A tyrosine on one strand of the target, a DUF4625 domain-containing protein from Carboxylicivirga sediminis, stood out in this site: its ring offered a broad surface for packing and its hydroxyl a partner for hydrogen bonds. The binder was a 63-residue minibinder. Every structure and every effect on binding described here was computed, not measured.

Target sequence: MTNPLYPGASAPFTIKAKRLEDGSITAVTNMKSIEAICIHKHTGTEIKKFFYDPTGETKEGYVNFHVPVDKMSITATMSEAETDALEEGTYDMMVVLRYYDARFEGGVRTAKYKALWFTIKKK

Starting binder: MKKEKSFIDKKGLNVTVSIDEEDEDNYALNFDVDGITAFVVEIPKQLYKGEDDSEAILDEIEV

Predicted complex (target, then binder):
């Protein structure tokens, strides 16, 4: 069981791209796009959605990741007000990657992976 | 402790996820997708407790 996040505190979720040949960190601009969707595990409710497109496009219903100038990472976070409003329970992050792969239609593959982010406990 | 799990995703690709605990402040989840792309997710250790958290984190991954 994870340590509970206190209501009103913020939490980060950081994504970095890696080179295949040596595992070193590379710029996230090599991806077609990246989404992360925070989901309340018990209810399936989508809490907050984050989007990154290296061309600068936005997506309706999504906020942008924080992206440093060097573009070597992207970070999703929730504000203190947002975490204060959450119900008790476990929150996952569903990472949606669109990356280039010539074997797929249009040269782009979409993959979805879900990982645990945090747990809220109010009492 | 360094642990990993392998999966077959819904598109039939092999996905290996390993967890790296060497950094004092963060867990790093390393994803290798069929040797085609790779990325890492970093989450602060303060969101987790105990020495068994790395296994629980890997067990919660869905592909």
């Amino acid at each position: 069981m994870t340590n509970p996040l206190y209501p009103g505190a913020s939490a980060p979720f950081t994504i970095k791209a890696k080179r295949l040949e040596d595992g070193s960190i590379t710029a996230v601009t090599n991806m077609k796009s990246i989404e992360a969707i925070c989901i309340h595990k018990h209810t399936g409710t989508e809490i907050k959605k984050f989007f990154y497109d290296p061309t600068g496009e936005t997506k309706e219903g999504y906020v942008n990741f924080h992206v440093p100038v060097d573009k070597m990472s992207i970070t999703a976070t929730m504000s203190e007000a947002e975490t204060d409003a959450l119900e008790e329970g476990t929150y996952d992050m569903m990472v949606v990657l669109r990356y280039y792969d010539a074997r797929f239609e249009g040269g782009v593959r979409t993959a979805k992976y879900k990982a645990l982010w945090f747990t809220i406990k109010k009492k | 402790m360094k642990k990993e799990k392998s999966f077959i995703d819904k598109k039939g690709l092999n996905v290996t996820v390993s967890i790296d605990e060497e950094d004092e402040d963060n867990y790093a989840l390393n994803f290798d997708v069929d040797g085609i792309t790779a990325f890492v997710v970093e989450i602060p250790k303060q969101l987790y407790k105990g020495e068994d958290d790395s296994e629980a984190i890997l067990d919660e991954i869905e592909v």

That tyrosine was target Y113, and binder D9, V15, F31, V33, F39 and V63 gathered around it. Nearby, the binder's fourth strand paired with a target strand, joining binder A38, V40 and E42 to target K18, K16 and T14 through backbone hydrogen bonds. All mutations below were made in the binder, each on the incumbent, the best design up to that point.

## Design 1: D53N

D53N outperformed the starting design in silico and became the incumbent. This loop position only grazed target M1, whether as a charged aspartate or a neutral amide. Binder K49 gained a backbone hydrogen bond to target N3, while binder Y48 lost one to the backbone of target L116. The contacts did not clearly explain the gain.

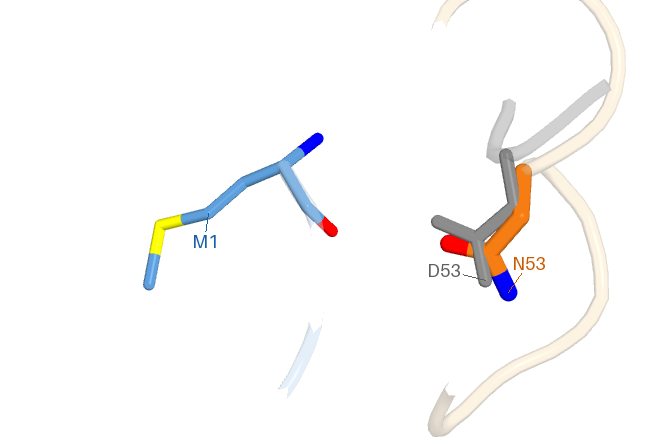
D53N near target M1, with the old side chain in gray, the new one in orange and target residues in blue. These views use one predicted model apiece and draw its polar contacts as dashes; the text follows the consensus of the predictions, so the two can differ.

## Design 2: Y48M

Y48M was predicted to be severely damaging. The loop tyrosine had packed against target T2 and L116 and hydrogen-bonded to the backbone of target W117. Methionine kept only the L116 contact, and the binder shifted on the target. A flexible side chain without a hydroxyl probably could not anchor this loop as tyrosine had.

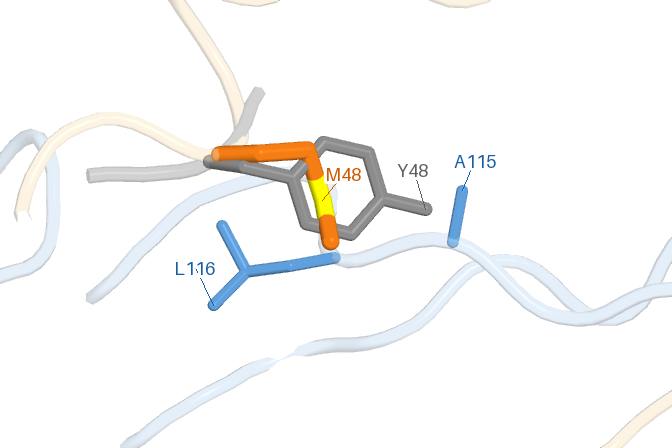
Y48M beside target A115 and L116, with the old binder superposed on the new pose.

## Design 3: E60K

The calculation strongly disfavored E60K. From the binder's helix, glutamate had formed a salt bridge with target K41. Lysine still touched target L116, but the bridge was gone, and binder L47 and Y48 lost contacts too. Placing a positive charge near a target lysine was the likely cost.

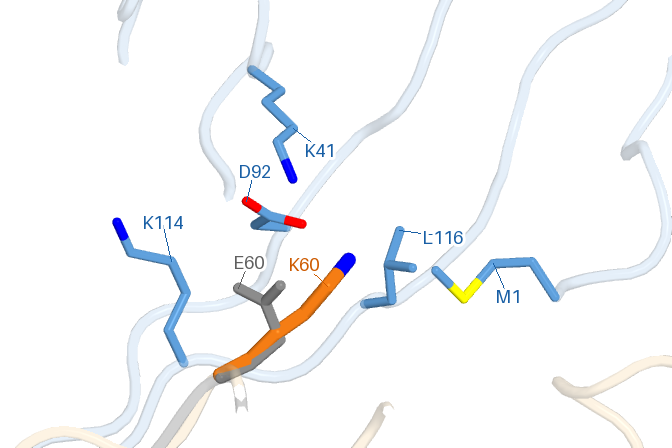
E60K with target M1, K41, D92, K114 and L116, the old binder overlaid on the new pose.

## Design 4: I43E

I43E ranked far below the incumbent. Both side chains lay against target F13 from the fourth strand, but a carboxylate is costly to shield from water, which plausibly made it a poor neighbor for an aromatic ring. Binder L47 and Y48 also came away from target L5 and L116, respectively.

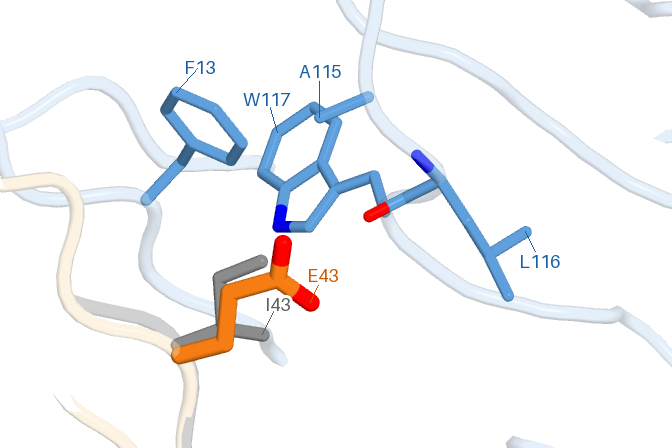
I43E among target F13, A115, L116 and W117.

## Design 5: V33I/K49R/V63S

V33I/K49R/V63S was predicted to be advantageous, and all three mutations were carried forward. On the third strand, the longer isoleucine reached target Y99 as well as Y113. In the loop, arginine kept lysine's contacts with target N3 and added packing and a hydrogen bond to target Y6. The terminal serine touched target Y113, as valine had. Elsewhere, binder V41 and I43 left target F13. Wider coverage of the tyrosines may have helped, but no one mutation could be credited.

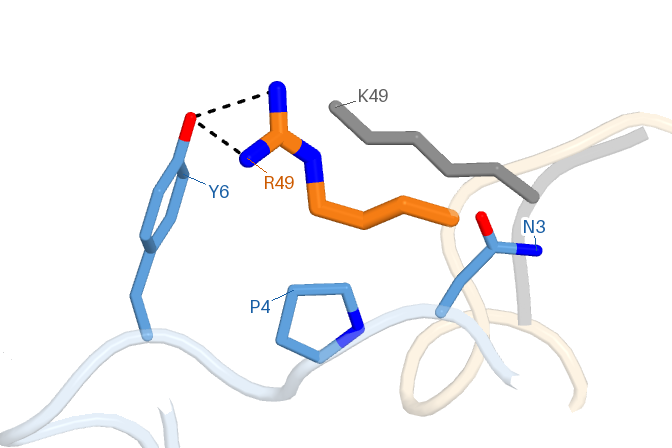
K49R alongside target N3, P4 and Y6.

## Design 6: F31Y/P44I/R49I

F31Y/P44I/R49I underperformed by a wide margin in silico. In the incumbent, F31 had rested on target Y113, P44 on target P12, and R49 on target N3 and Y6. The variant could not be placed reliably on the target, so its contacts were unknown. An added hydroxyl, a lost proline ring or the removal of a polar side chain could each have contributed.

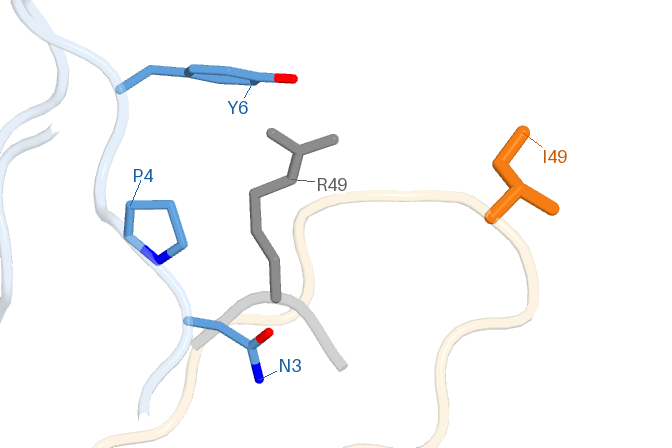
R49I near target N3, P4 and Y6, with the variant superposed on the earlier design's pose.

## Design 7: F39L

F39L ranked much lower than the incumbent. From the middle of the pairing strand, phenylalanine had spanned target V95, L97 and Y113. Leucine kept L97 but otherwise met target I15, A17 and I34 as the binder moved. Hydrophobicity alone was apparently not enough; the size and flatness of the ring seemed to set the binder's position.

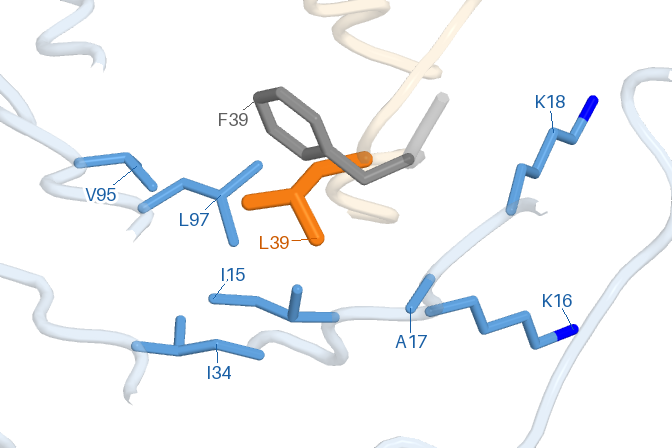
F39L amid target I15, K16, A17, K18, I34, V95 and L97.

## Design 8: Q46S

The calculation favored Q46S, which became the new incumbent. Neither glutamine nor serine made a lasting target contact from this loop. Binder K11 gained packing with target F104 and binder I43 with target M93, while binder R49 lost its hydrogen bond to target Y6. Any benefit was presumably indirect, perhaps through the shape of the loop.

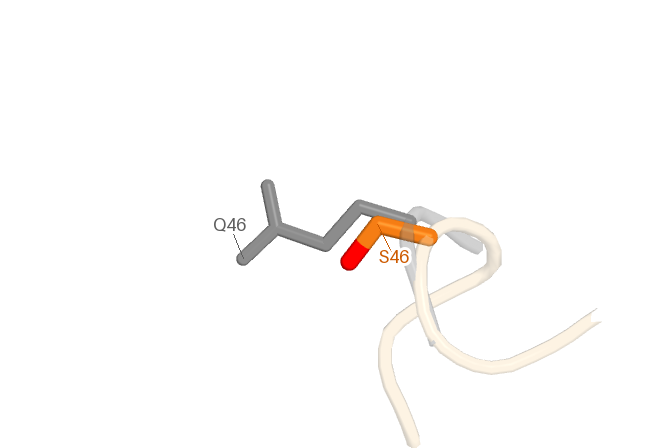
Q46S, with no target residue near enough to be drawn.

## Design 9: L29N

L29N was predicted to be highly damaging. This third-strand leucine had only brushed target A115, yet with asparagine no dependable arrangement of the complex emerged. So slight a contact could hardly explain the result. Leucine may instead have supported the binder's own fold, a role that suits a small polar side chain poorly.

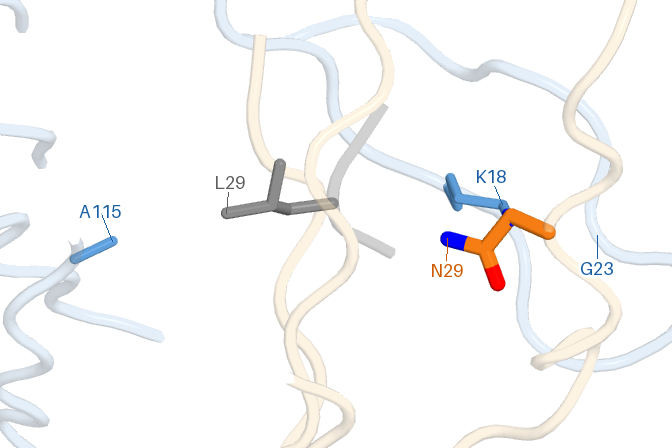
L29N with target K18, G23 and A115, the variant overlaid on the earlier design's pose.

## Design 10: D9N/I36L/A38S

D9N/I36L/A38S was strongly disfavored by the calculation. On the first strand, asparagine kept the hydrogen bond to target Y113 but, being neutral, lost the salt bridge to target R109. On the fourth, leucine retained target Y99 while giving up D101 and R103. Serine preserved the backbone bond to target K18 and packed there instead of on L20. These losses clustered at one end of the interface, though their separate costs were unknown.

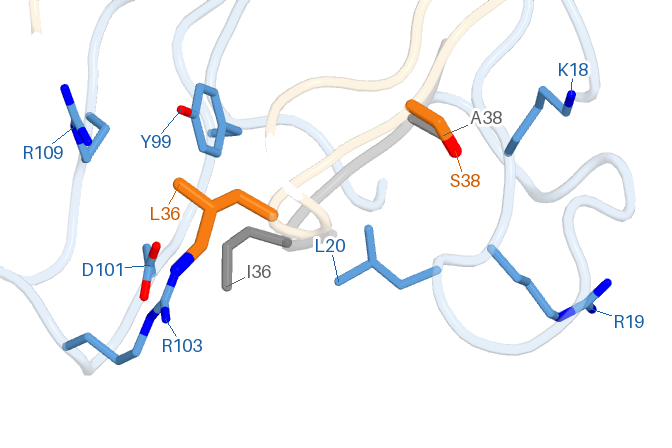
I36L and A38S with target K18, R19, L20, Y99, D101, R103 and R109.

## Design 11: P44F

With P44F, the design ranked far lower. Proline had sat against target P12 at the end of the pairing strand, and phenylalanine left the binder without a credible placement. Design 6 had also replaced this proline, among other changes, with the same result. Its compact ring or its restraint of the backbone probably mattered.

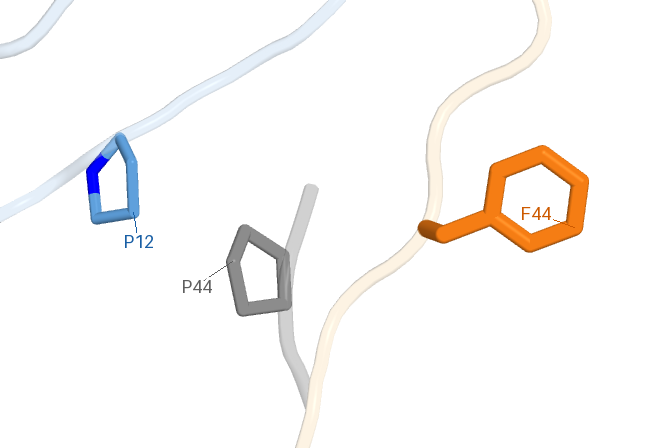
P44F next to target P12, with the variant superposed on the earlier design's pose.

## Design 12: E62G

E62G underperformed the incumbent in silico. Near the binder's C-terminus, glutamate had made a backbone hydrogen bond with target K114. Glycine held no stable contact, and neighboring binder S63 left target Y113. Glycine can form the same backbone bond, so its greater flexibility was the likelier problem.

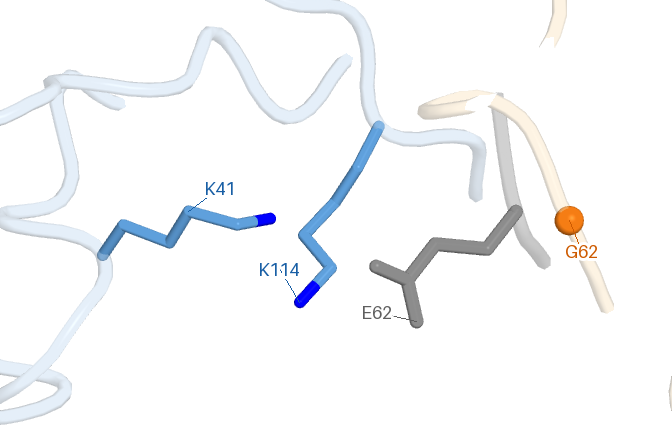
E62G near target K41 and K114.

## Design 13: V41N

The calculation weighed heavily against V41N. Valine had packed on target M93 from the pairing strand, whereas the asparagine variant gave no trustworthy model of the complex. Branched, nonpolar valine suits both a strand and a greasy neighbor, and asparagine probably failed in one or both roles.

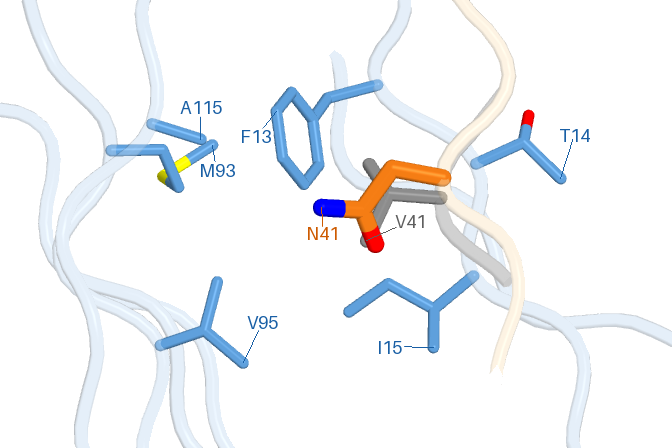
V41N among target F13, T14, I15, M93, V95 and A115.

## Design 14: I43F

I43F was predicted to be very damaging. Isoleucine had by now settled against target M93 and W117. Phenylalanine touched target L116 instead, and binder V41 also lost target M93. Together with I43E, this suggested a position sensitive to shape as well as polarity.

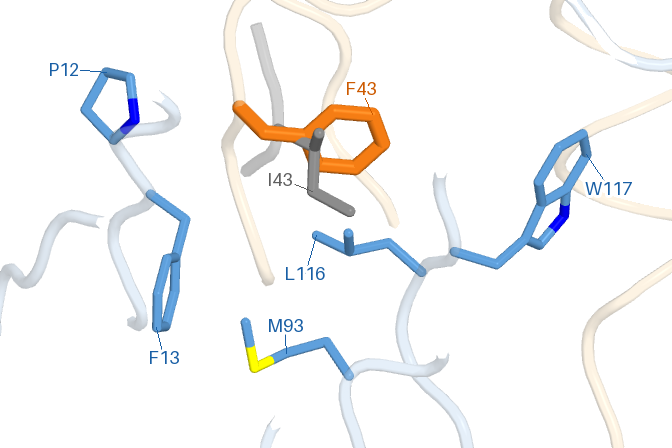
I43F with target P12, F13, M93, L116 and W117.

## Design 15: D9T/I33E/E42I

D9T/I33E/E42I ranked below the incumbent. Threonine lost aspartate's links to target R109 and Y113. Glutamate at 33 traded packing on target Y99 and Y113 for a hydrogen bond to Y113. Isoleucine at 42 kept the backbone bond to target T14 and packed on T14 and K16, but could not form the salt bridge to K16. Lost charge pairing was a plausible cause, although the mutations were not tested separately.

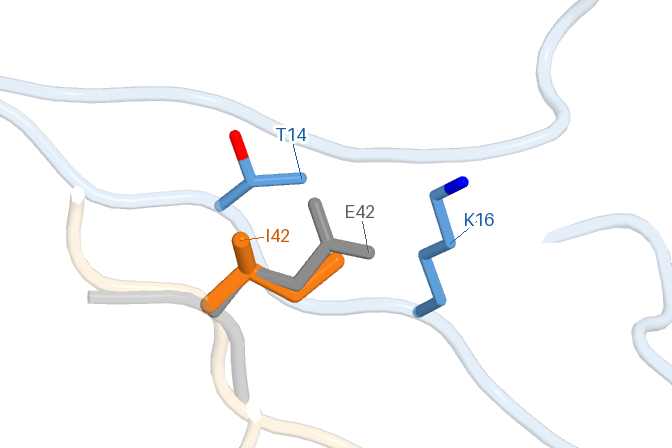
E42I beside target T14 and K16.

## Design 16: E42R

E42R underperformed badly in silico. The backbone bond to target T14 survived, but the salt bridge with target K16 gave way to two positive charges side by side. Binder V41 and I43 also lost target M93. Both replacements tried at 42 removed the acid, consistent with a preference for negative charge opposite this lysine.

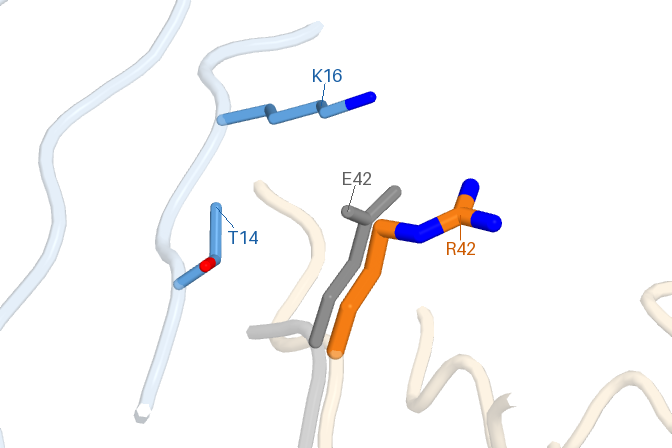
E42R beside target T14 and K16.

## Design 17: A38G/L47M/R49A

A38G/L47M/R49A was disfavored by the calculation. Glycine kept the backbone bond to target K18 but lost alanine's packing on target L20. Methionine retained leucine's contacts with target L5 and A11 and added a backbone bond to Y6. Alanine at 49 left target N3, bonding instead to the backbone of P4 and packing on P4 and Y6. The new loop contacts brought no net gain, and no single cause could be isolated.

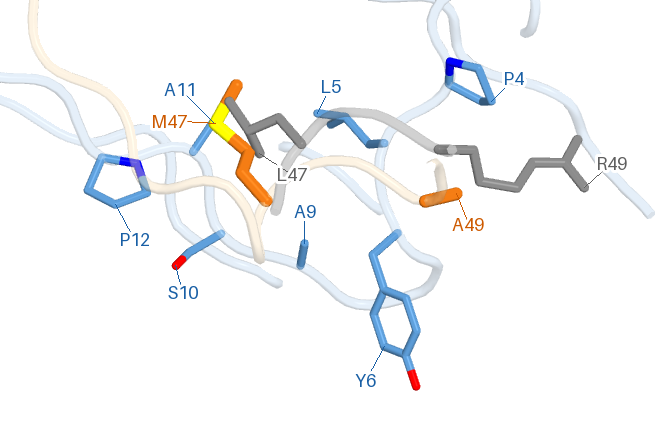
L47M and R49A with target P4, L5, Y6, A9, S10, A11 and P12.

## Design 18: V40F

V40F ranked much lower than the incumbent. Phenylalanine kept valine's backbone bond to target K16 and its packing on K16 and K18, and also reached target I25. However, binder K11 and L13 lost target F104, and binder I33 lost target Y99. The bulky ring may have gained its local contact at the expense of the wider fit.

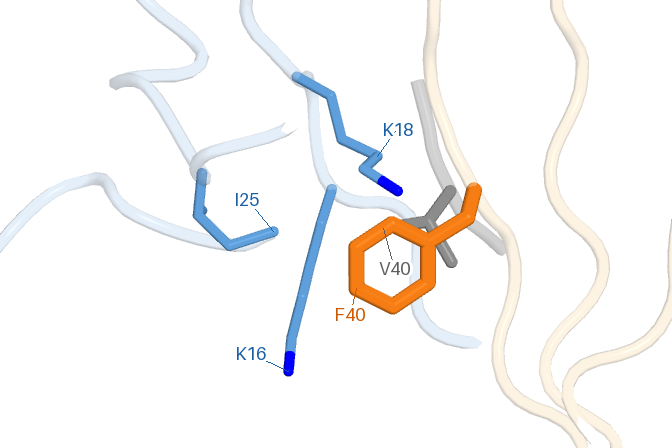
V40F against target K16, K18 and I25.

## What the predictions favored

The best binder overall was design 8, carrying V33I/Q46S/K49R/D53N/V63S. It ranked far above the start, and its interface was predicted with confidence.

Final binder: MKKEKSFIDKKGLNVTVSIDEEDEDNYALNFDIDGITAFVVEIPKSLYRGEDNSEAILDEIES

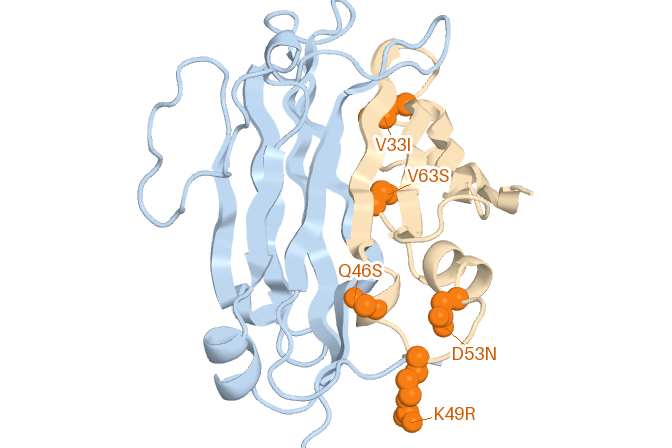
The whole final complex, with the target in pale blue, the binder in pale orange and side chains that differ from the start as orange spheres.

The predictions favored a binder strand paired with target T14, K16 and K18 and carrying closely fitted nonpolar side chains: phenylalanine at binder 39 toward target V95, L97 and Y113, valine at 40 and 41, isoleucine at 43 and proline at 44. Tyrosine at binder 48 appeared to anchor the following loop, and leucine at 29 mattered despite scant contact.

Around that core, the calculation preferred acids opposite target lysines, with binder E42 facing K16 and binder E60 facing K41. Binder D9 opposite target R109, I33 against target Y99 and Y113, and R49 along the target's N-terminal loop also belonged to the favored pattern, though the evidence came only from combined mutations.

The changes to avoid, by these predictions, were positive charge at binder 42 or 60, polar residues at 29, 41 or 43, bulky rings at 40, 43 or 44, loss of the ring at 39 or 48, and glycine at 62.